A solvent-exposed aromatic patch bordered by acidic groups poses a double problem: a binder has to shield the rings from water without burying an unpaired charge. The target here, a bacterial DNA polymerase beta domain protein region, offered such a site along a helix and the neighbouring loops, and the binder was a nanobody. All structures and changes in binding were computed predictions, and none was checked by experiment.

Target sequence: MVEQGELMQKSKSRTPRMKRRDKRILTEFATLVRQQFPDARIWAFGSRVKGTATKESDLDVCVVLPTLTRAIDHTLMGVAWQVGFDHEVVISTVTYSTEEFERGPCSQSALVHNILTQGVQA

Starting nanobody: EVQLVESGGGLVQPGRSLTLSCAASGSISDLYVMGWYRQAPGKQRELVAAIFDTFTRYADSVKGRFTISRDNAKNSIYLQMNSLRPEDTALYYCARTDYGRLRDFYWGQGTQVTVSS

In silico complex, binder last:
């Protein structure tokens, strides 16, 4: 009976999931992004979420904003570089407007589906 | 492979300025992280400034006094050092890392900066 209860706790952690260090990096990235863009929706995805990552793997991050411009994309690249440099990991971003993410052609893509079903939301 | 050659070091009085240069034998395009590190006697090598694309990072001790810049046409980066202090005395190294690798830097031989009355 006690063994089953402990297995239930451990089963919550048996699926592939982010390492604690990667979660802290994601949180730092999200905090800095939201200082400028409070409405940002942010997920981690890819190998560091699926448990298939190596030390050299990127931290893949999706950012969704109501409005997306080249200046906003450039700002996001700067935040990703700043946080990634500090933590010795490459943060790779993919960005969408809310319209693109929810209602555009990419909303039906495997990538967006995987982000929504397997991603770790910041 | 990339070779990095620093120049511009010397002996200067406190409050003066120096410009360090680093010439590379290979590309230093916007896709590489370039930087300046320094090592004072008895201390560990520390970051001074880094540049990636248009983005820069500075050690807190040099913010507002030092400026890193890049000239891709000359395959060079620079460190403008203003308001120099005795604590800036060190061997200054140019560094490059490949895009996506924030380790395994290529290093120059260093140029000495000495700030003394």
């Amino acid at each position: 009976m006690v063994e089953q209860g402990e297995l239930m706790q451990k089963s919550k952690s048996r699926t592939p999931r982010m390492k604690r260090r990667d979660k802290r990096i994601l949180t730092e990235f999200a905090t800095l992004v939201r200082q400028q863009f409070p409405d940002a929706r942010i997920w981690a995805f890819g190998s560091r979420v699926k448990g298939t990552a190596t030390k050299e793997s990127d931290l893949d991050v999706c950012v969704v904003l109501p409005t997306l411009t080249r200046a906003i994309d450039h700002t996001l690249m700067g935040v990703a570089w700043q946080v990634g440099f500090d933590h010795e990991v490459v943060i790779s971003t993919v960005t969408y407007s809310t319209e693109e993410f929810e209602r555009g052609p990419c909303s039906q893509s495997a990538l967006v589906h995987n982000i929504l079903t397997q991603g770790v939301q910041a | 492979e990339v070779q990095l050659v620093e120049s511009g070091g010397g002996l200067v009085q406190p409050g003066r300025s120096l410009t360090l240069s680093c010439a590379a034998s290979g590309s230093i395009s916007d896709l590489y992280v370039m930087g300046w590190y320094r090592q004072a006697p008895g201390k560990q090598r520390e970051l001074v400034a880094a540049i990636f694309d248009t983005f820069t990072r500075y050690a807190d001790s040099v913010k507002g006094r030092f400026t890193i810049s890049r000239d891709n046409a000359k395959n060079s980066i620079y460190l403008q050092m203003n308001s120099l202090r005795p604590e800036d005395t060190a061997l200054y190294y140019c560094a490059r890392t490949d895009y996506g690798r924030l380790r395994d830097f290529y290093w120059g031989q260093g140029t000495q900066v000495t700030v003394s009355s």

Numbering is sequential along each chain, with no antibody scheme. Initially, CDR2 lay against the target helix carrying H74, W81 and F85, while CDR3 reached the loop beyond it. Each mutant was compared with the parent sequence, meaning the best design so far, and replacements were kept only where stated.

## Mutant 1: V33F/R103Y

Binder V33 rested against target W81, and R103 formed a salt bridge with target E56. With both replaced, predicted binding was much weaker. No reliable complex emerged, so crowding at the tryptophan and loss of the charge pair remained possibilities only.

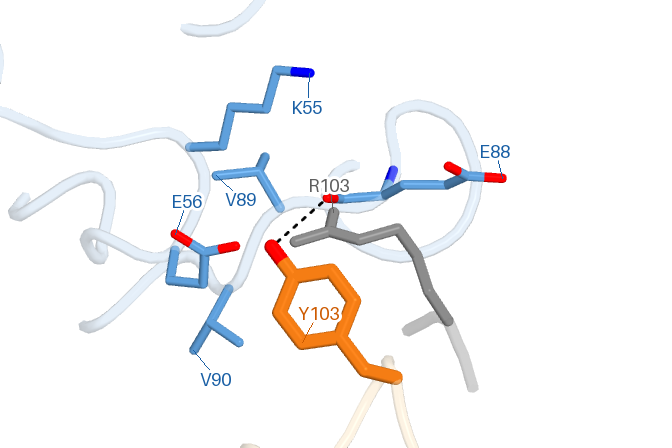
R103Y near target K55, E56, E88, V89 and V90, with the old side chain gray, the new orange and target residues blue. These views use one predicted model apiece and draw its polar contacts as dashes; the text goes by what most predictions agree on, which may be fewer bonds.

## Mutant 2: T54S/T56V

These CDR2 threonines only grazed target H74 and W81, respectively. The mutant was predicted to bind more weakly. Its placement was uncertain, and such marginal contacts offered little explanation.

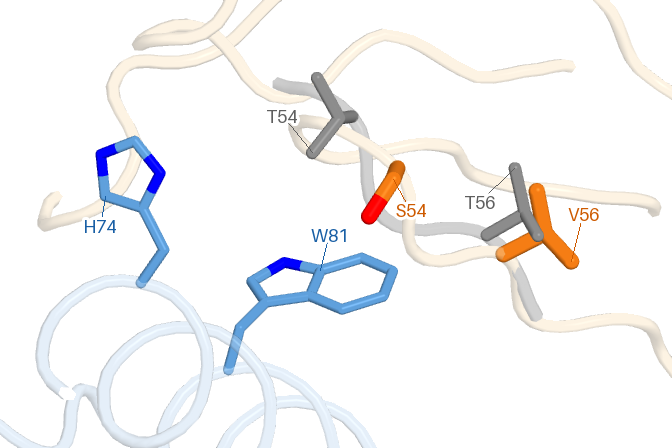
T54S/T56V beside target H74 and W81.

## Mutant 3: F55S/T56F

Binder F55 lay across target H74, M77, G78 and W81, with T56 at the margin. Much weaker binding was predicted, without a dependable pose. Glycine leaves a hollow on a helix that a ring can cover, and a phenylalanine one position along apparently could not compensate.

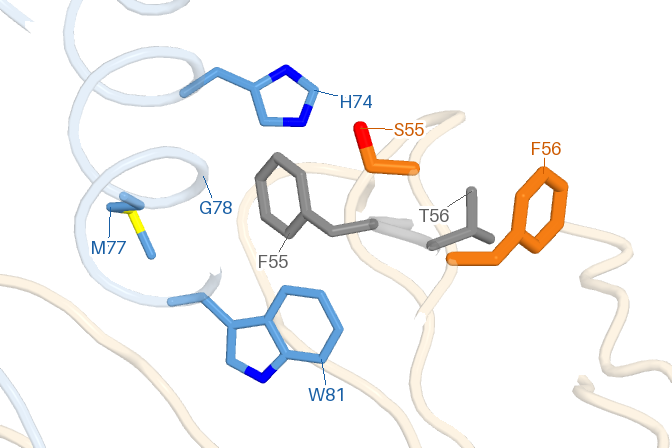
F55S/T56F with target H74, M77, G78 and W81.

## Mutant 4: F52V/T56S

In CDR2, F52 packed against target W81, which T56 merely brushed. This pair was predicted to bind far more weakly and could not be placed reliably. Valine may have been too short to reach the indole, although its effect was not isolated.

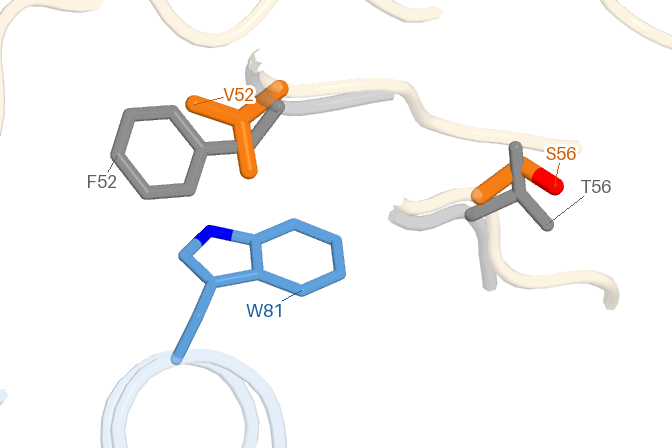
F52V/T56S laid onto the parent's pose, beside target W81.

## Mutant 5: T56P

Binder T56, in glancing contact with target W81, was replaced alone. Modelled binding weakened, and the pose became uncertain. Proline restricts the backbone and removes its amide hydrogen, so it may have distorted CDR2.

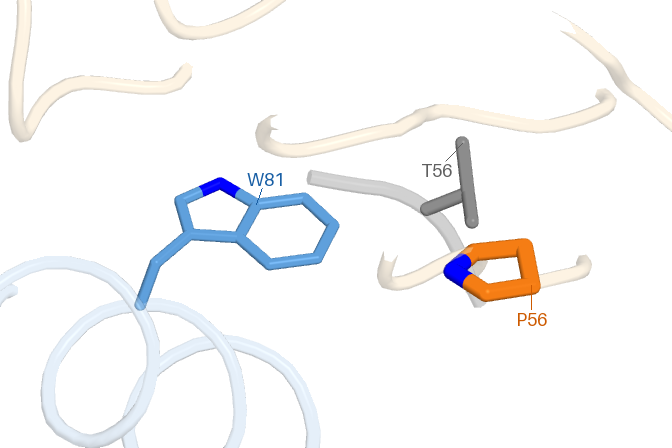
T56P next to target W81.

## Mutant 6: R57K/G100Y

Binder R57 leaned on target W81 and paired with D86, while binder G100 hardly reached target V90. The mutant was predicted to bind more tightly and became the parent sequence. K57 preserved both the tryptophan contact and the salt bridge, and Y100 still only skimmed V90. Those contacts did not reveal which replacement helped.

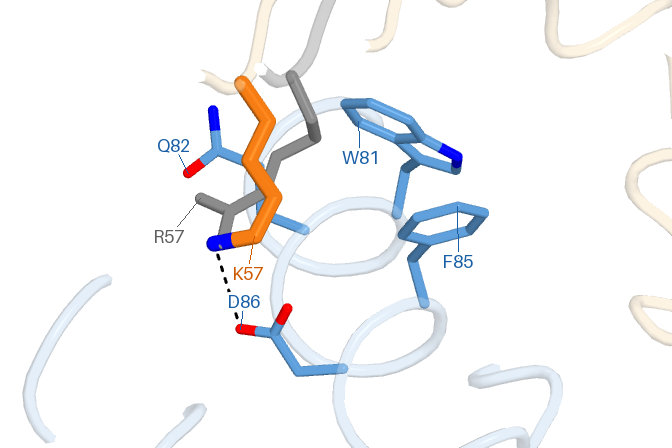
R57K among target W81, Q82, F85 and D86.

## Mutant 7: V33F/F52M

Binder V33 now touched target W81 and F85, with F52 also against W81. Predicted binding fell steeply, leaving no trustworthy pose. Extra bulk at one position or a lost ring at the other could have spoiled the fit around the tryptophan.

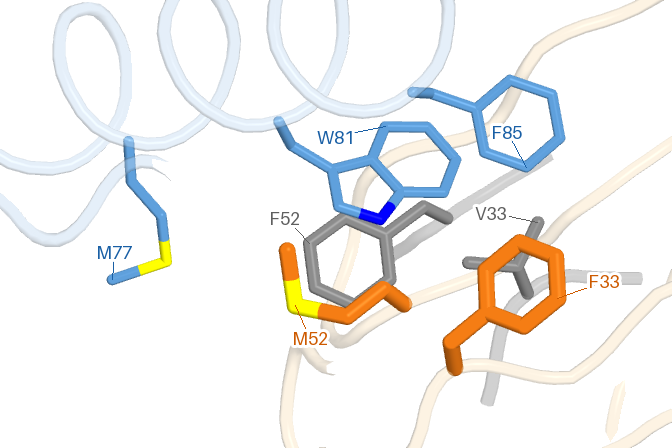
V33F/F52M with target M77, W81 and F85.

## Mutant 8: D53Q/K57N

Binder D53 hydrogen-bonded to target H74 and touched M77; binder K57 engaged target W81 and D86. The prediction was for weaker binding, with the arrangement unresolved. Short, neutral asparagine cannot form the salt bridge, a plausible cost, though glutamine may also have disturbed the histidine contact.

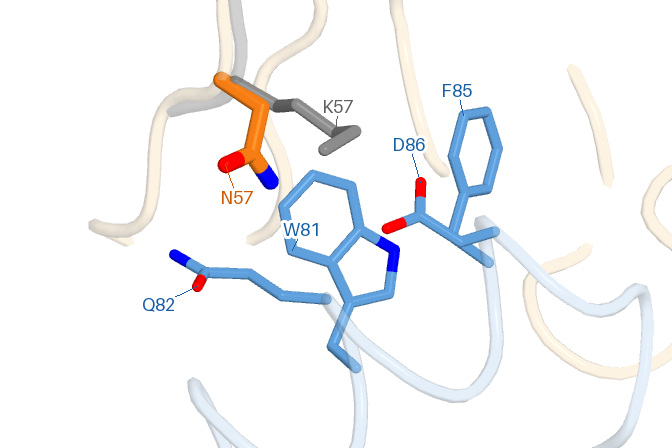
K57N superimposed on the parent's pose, with target W81, Q82, F85 and D86.

## Mutant 9: K57H/Y99M

Binder K57 and Y99 both met target W81, and the lysine also paired with target D86. This mutant was expected to bind more weakly. H57 lay against target W81 and F85 without the salt bridge, M99 made no persistent contact, and binder L102 lost target V89. Lost charge and lost packing may both have contributed.

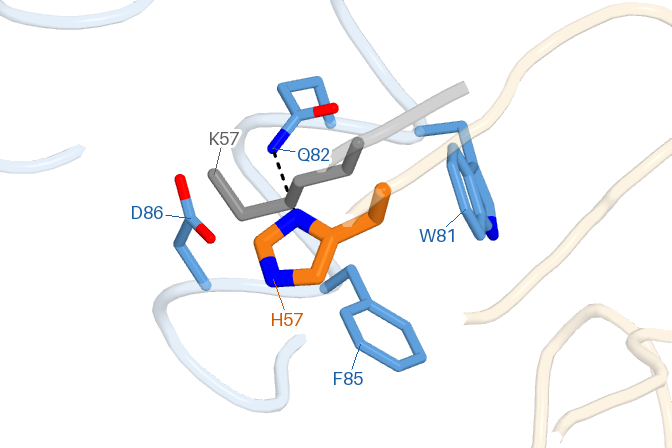
K57H beside target W81, Q82, F85 and D86.

## Mutant 10: A50L/F52I

Binder A50 sat against target W81 and F85, and F52 flanked W81. Computed binding was far weaker, with no convincing pose. Leucine may have overfilled a methyl-sized space, while branched isoleucine lacks phenylalanine's flat face.

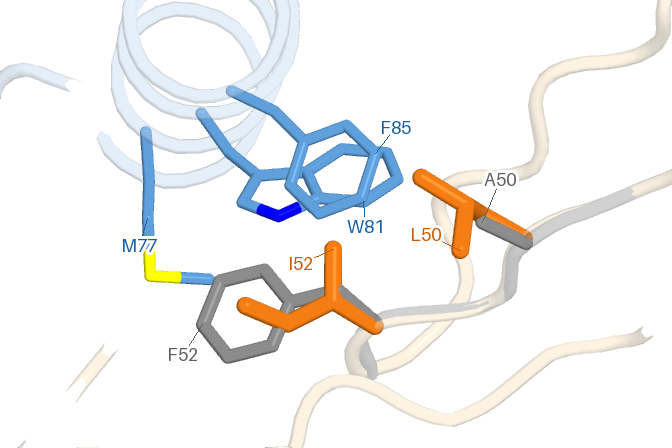
A50L/F52I laid onto the parent's pose, near target M77, W81 and F85.

## Mutant 11: T56M

Binder T56 lightly touched target W81 and Q82. Predicted binding was essentially unchanged, and threonine stayed. Methionine made the same faint contacts, suggesting room for a longer side chain but little to gain.

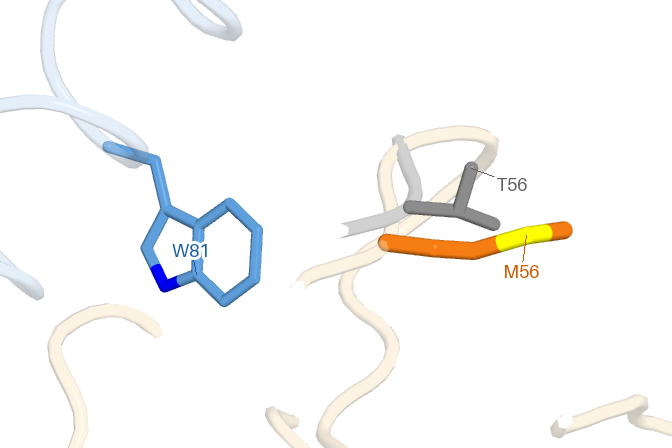
T56M alongside target W81.

## Mutant 12: F52L/L102I

Binder F52 contacted target W81, while L102 in CDR3 spanned target F85, E88, V89 and V90. Together the replacements weakened predicted binding. L52 still reached W81, but I102 only brushed V90 and binder A50 lost target F85. Side-chain shape therefore seemed to matter beyond hydrophobicity.

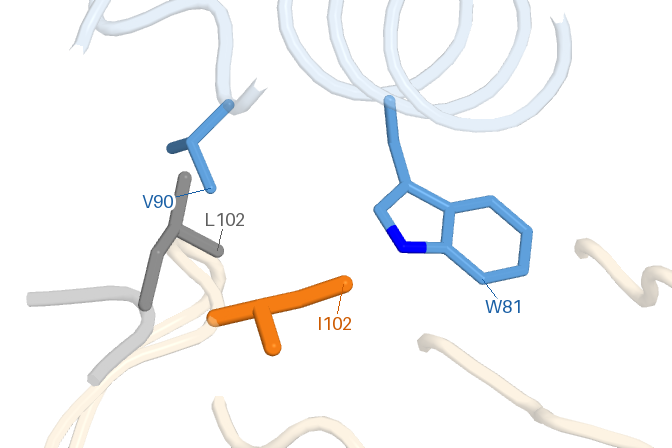
L102I near target W81 and V90, with the old binder laid onto the new pose.

## Mutant 13: F55L/L102V

Binder F55 covered the target helix around G78, and L102 covered target F85 and the following loop. The mutant was predicted to bind much more weakly. No pose was secure, but trimming both side chains probably removed too much packing surface.

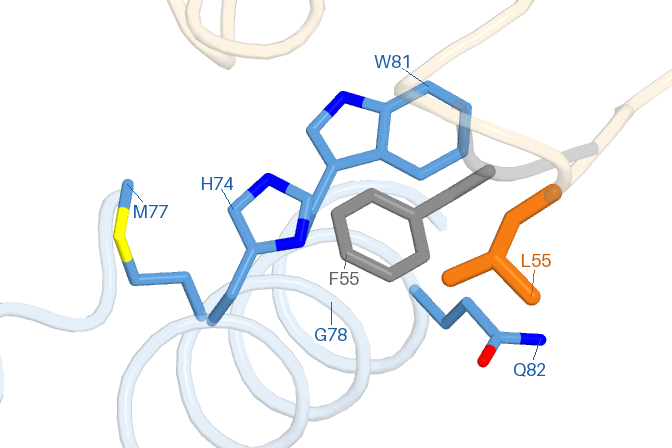
F55L with target H74, M77, G78, W81 and Q82.

## Mutant 14: Y32D/D98H

Neither Y32 in CDR1 nor D98 in CDR3 touched the target consistently. Tighter binding was predicted, and both replacements entered the parent sequence. The new residues made no lasting contact either, so the gain went unexplained; an indirect effect on loop shape was conceivable.

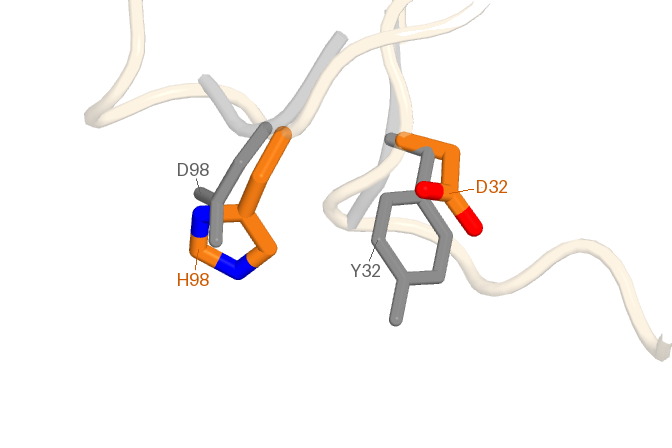
Y32D/D98H, with no target residue close enough to draw.

## Mutant 15: I51V

Binder I51 scarcely touched target W81. Removing one carbon left predicted binding about the same, and the parent sequence stood. Valine was equally peripheral, which probably explained the tolerance.

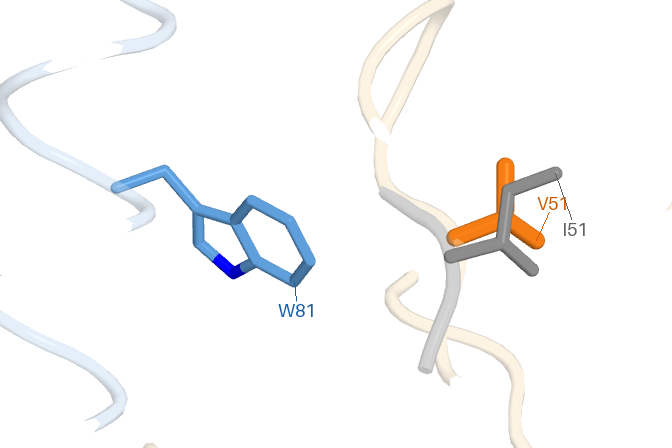
I51V near target W81.

## Mutant 16: F55E/T56Y

Binder F55 rested on target H74, G78 and W81, while T56 skirted target W81 and Q82. Modelled binding was far weaker, and no credible complex formed. A carboxylate would probably be costly to bury on this largely nonpolar surface, although tyrosine's share was unknown.

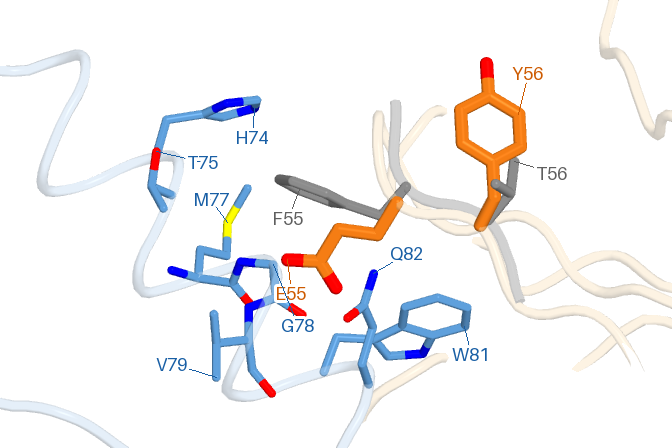
F55E/T56Y laid onto the parent's pose, with target H74, M77, G78, W81 and their neighbours.

## Mutant 17: Y99V/R103L

Binder Y99 touched target W81 and V90. Binder R103 by now hydrogen-bonded to the backbone of target F85 and lay against F85 and E88. The mutant was predicted to bind more weakly.

V99 retained W81, but L103 disengaged. Binder A50 lost target F85, and binder D53 and F55 lost target H74. Meanwhile, binder D30 gained a salt bridge to target R70 and contact with H74, and binder L31 met target M77. The nanobody seemingly shifted toward CDR1 without recovering what it had lost.

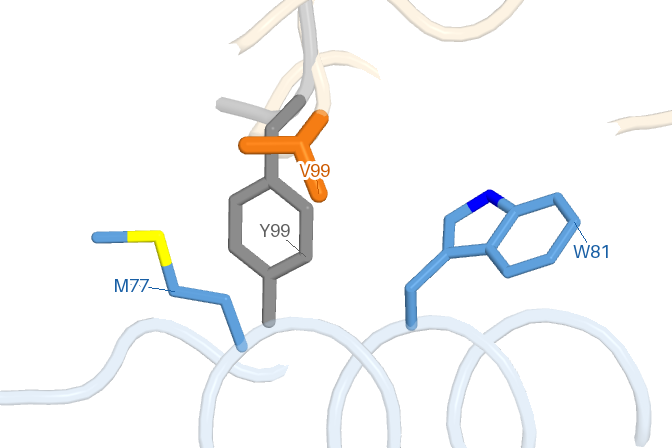
Y99V near target M77 and W81, with the old binder laid onto the new pose.

## Mutant 18: L102I/R103G

Binder L102 lay along target E88, V89 and V90, while R103 held target F85 and E88. Weaker binding was predicted for the pair. I102 kept the valines but lost E88, and G103 had no stable contact. Losing arginine's hydrogen bond was a likely cost, inseparable here from the altered leucine packing.

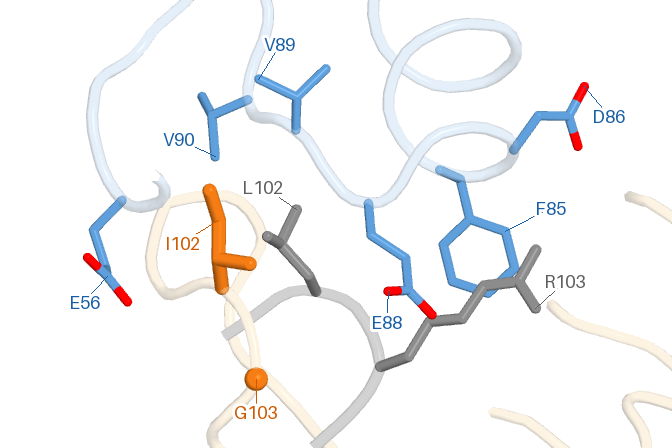
L102I/R103G with target E56, F85, D86, E88, V89 and V90.

## Mutant 19: Y100R

Binder Y100 had come to rest against target V90. With arginine there, the nanobody was predicted to bind more tightly, and the replacement was kept. R100 formed a salt bridge with target D58, suggesting that a charge pair at this edge was worth more than tyrosine's packing.

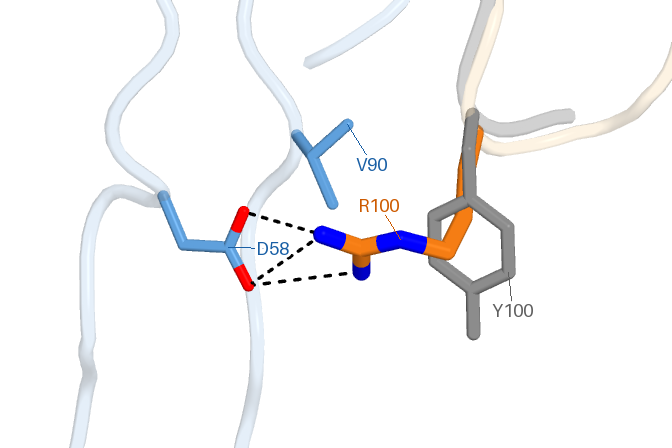
Y100R with target D58 and V90.

## The resulting design

The best design carried Y32D/R57K/D98H/G100R relative to the start and was predicted to bind much more tightly, with a confidently modelled interface.

Final nanobody: EVQLVESGGGLVQPGRSLTLSCAASGSISDLDVMGWYRQAPGKQRELVAAIFDTFTKYADSVKGRFTISRDNAKNSIYLQMNSLRPEDTALYYCARTHYRRLRDFYWGQGTQVTVSS

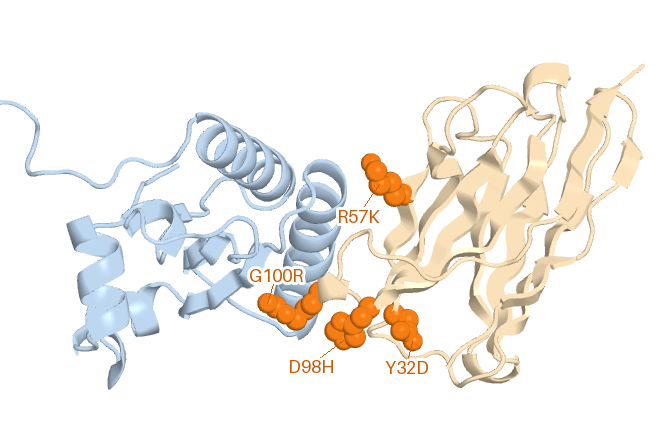
The final complex, with the target pale blue, the binder pale orange and side chains differing from the start as orange spheres.

The predictions favored a close nonpolar fit around target W81 and F85, supplied by binder V33, L47, A50, F52, F55, Y99 and F105. That meant small side chains at 33 and 50, rings at 52 and 55, and leucine at 102 against the target's E88–V90 loop, although these preferences all came from paired replacements.

Around that core, they favored long, positive binder side chains: K57 for target D86, R100 for target D58, and R103 for the backbone of target F85. Further hydrogen bonds joined binder D53 to target H74, binder Y99 to the backbone of target I91, and the binder backbone at T56 to target Q82. The changes to avoid, by these predictions, were crowding the small core positions, trimming the rings, putting proline at binder position 56 and removing the positive charges at the rim.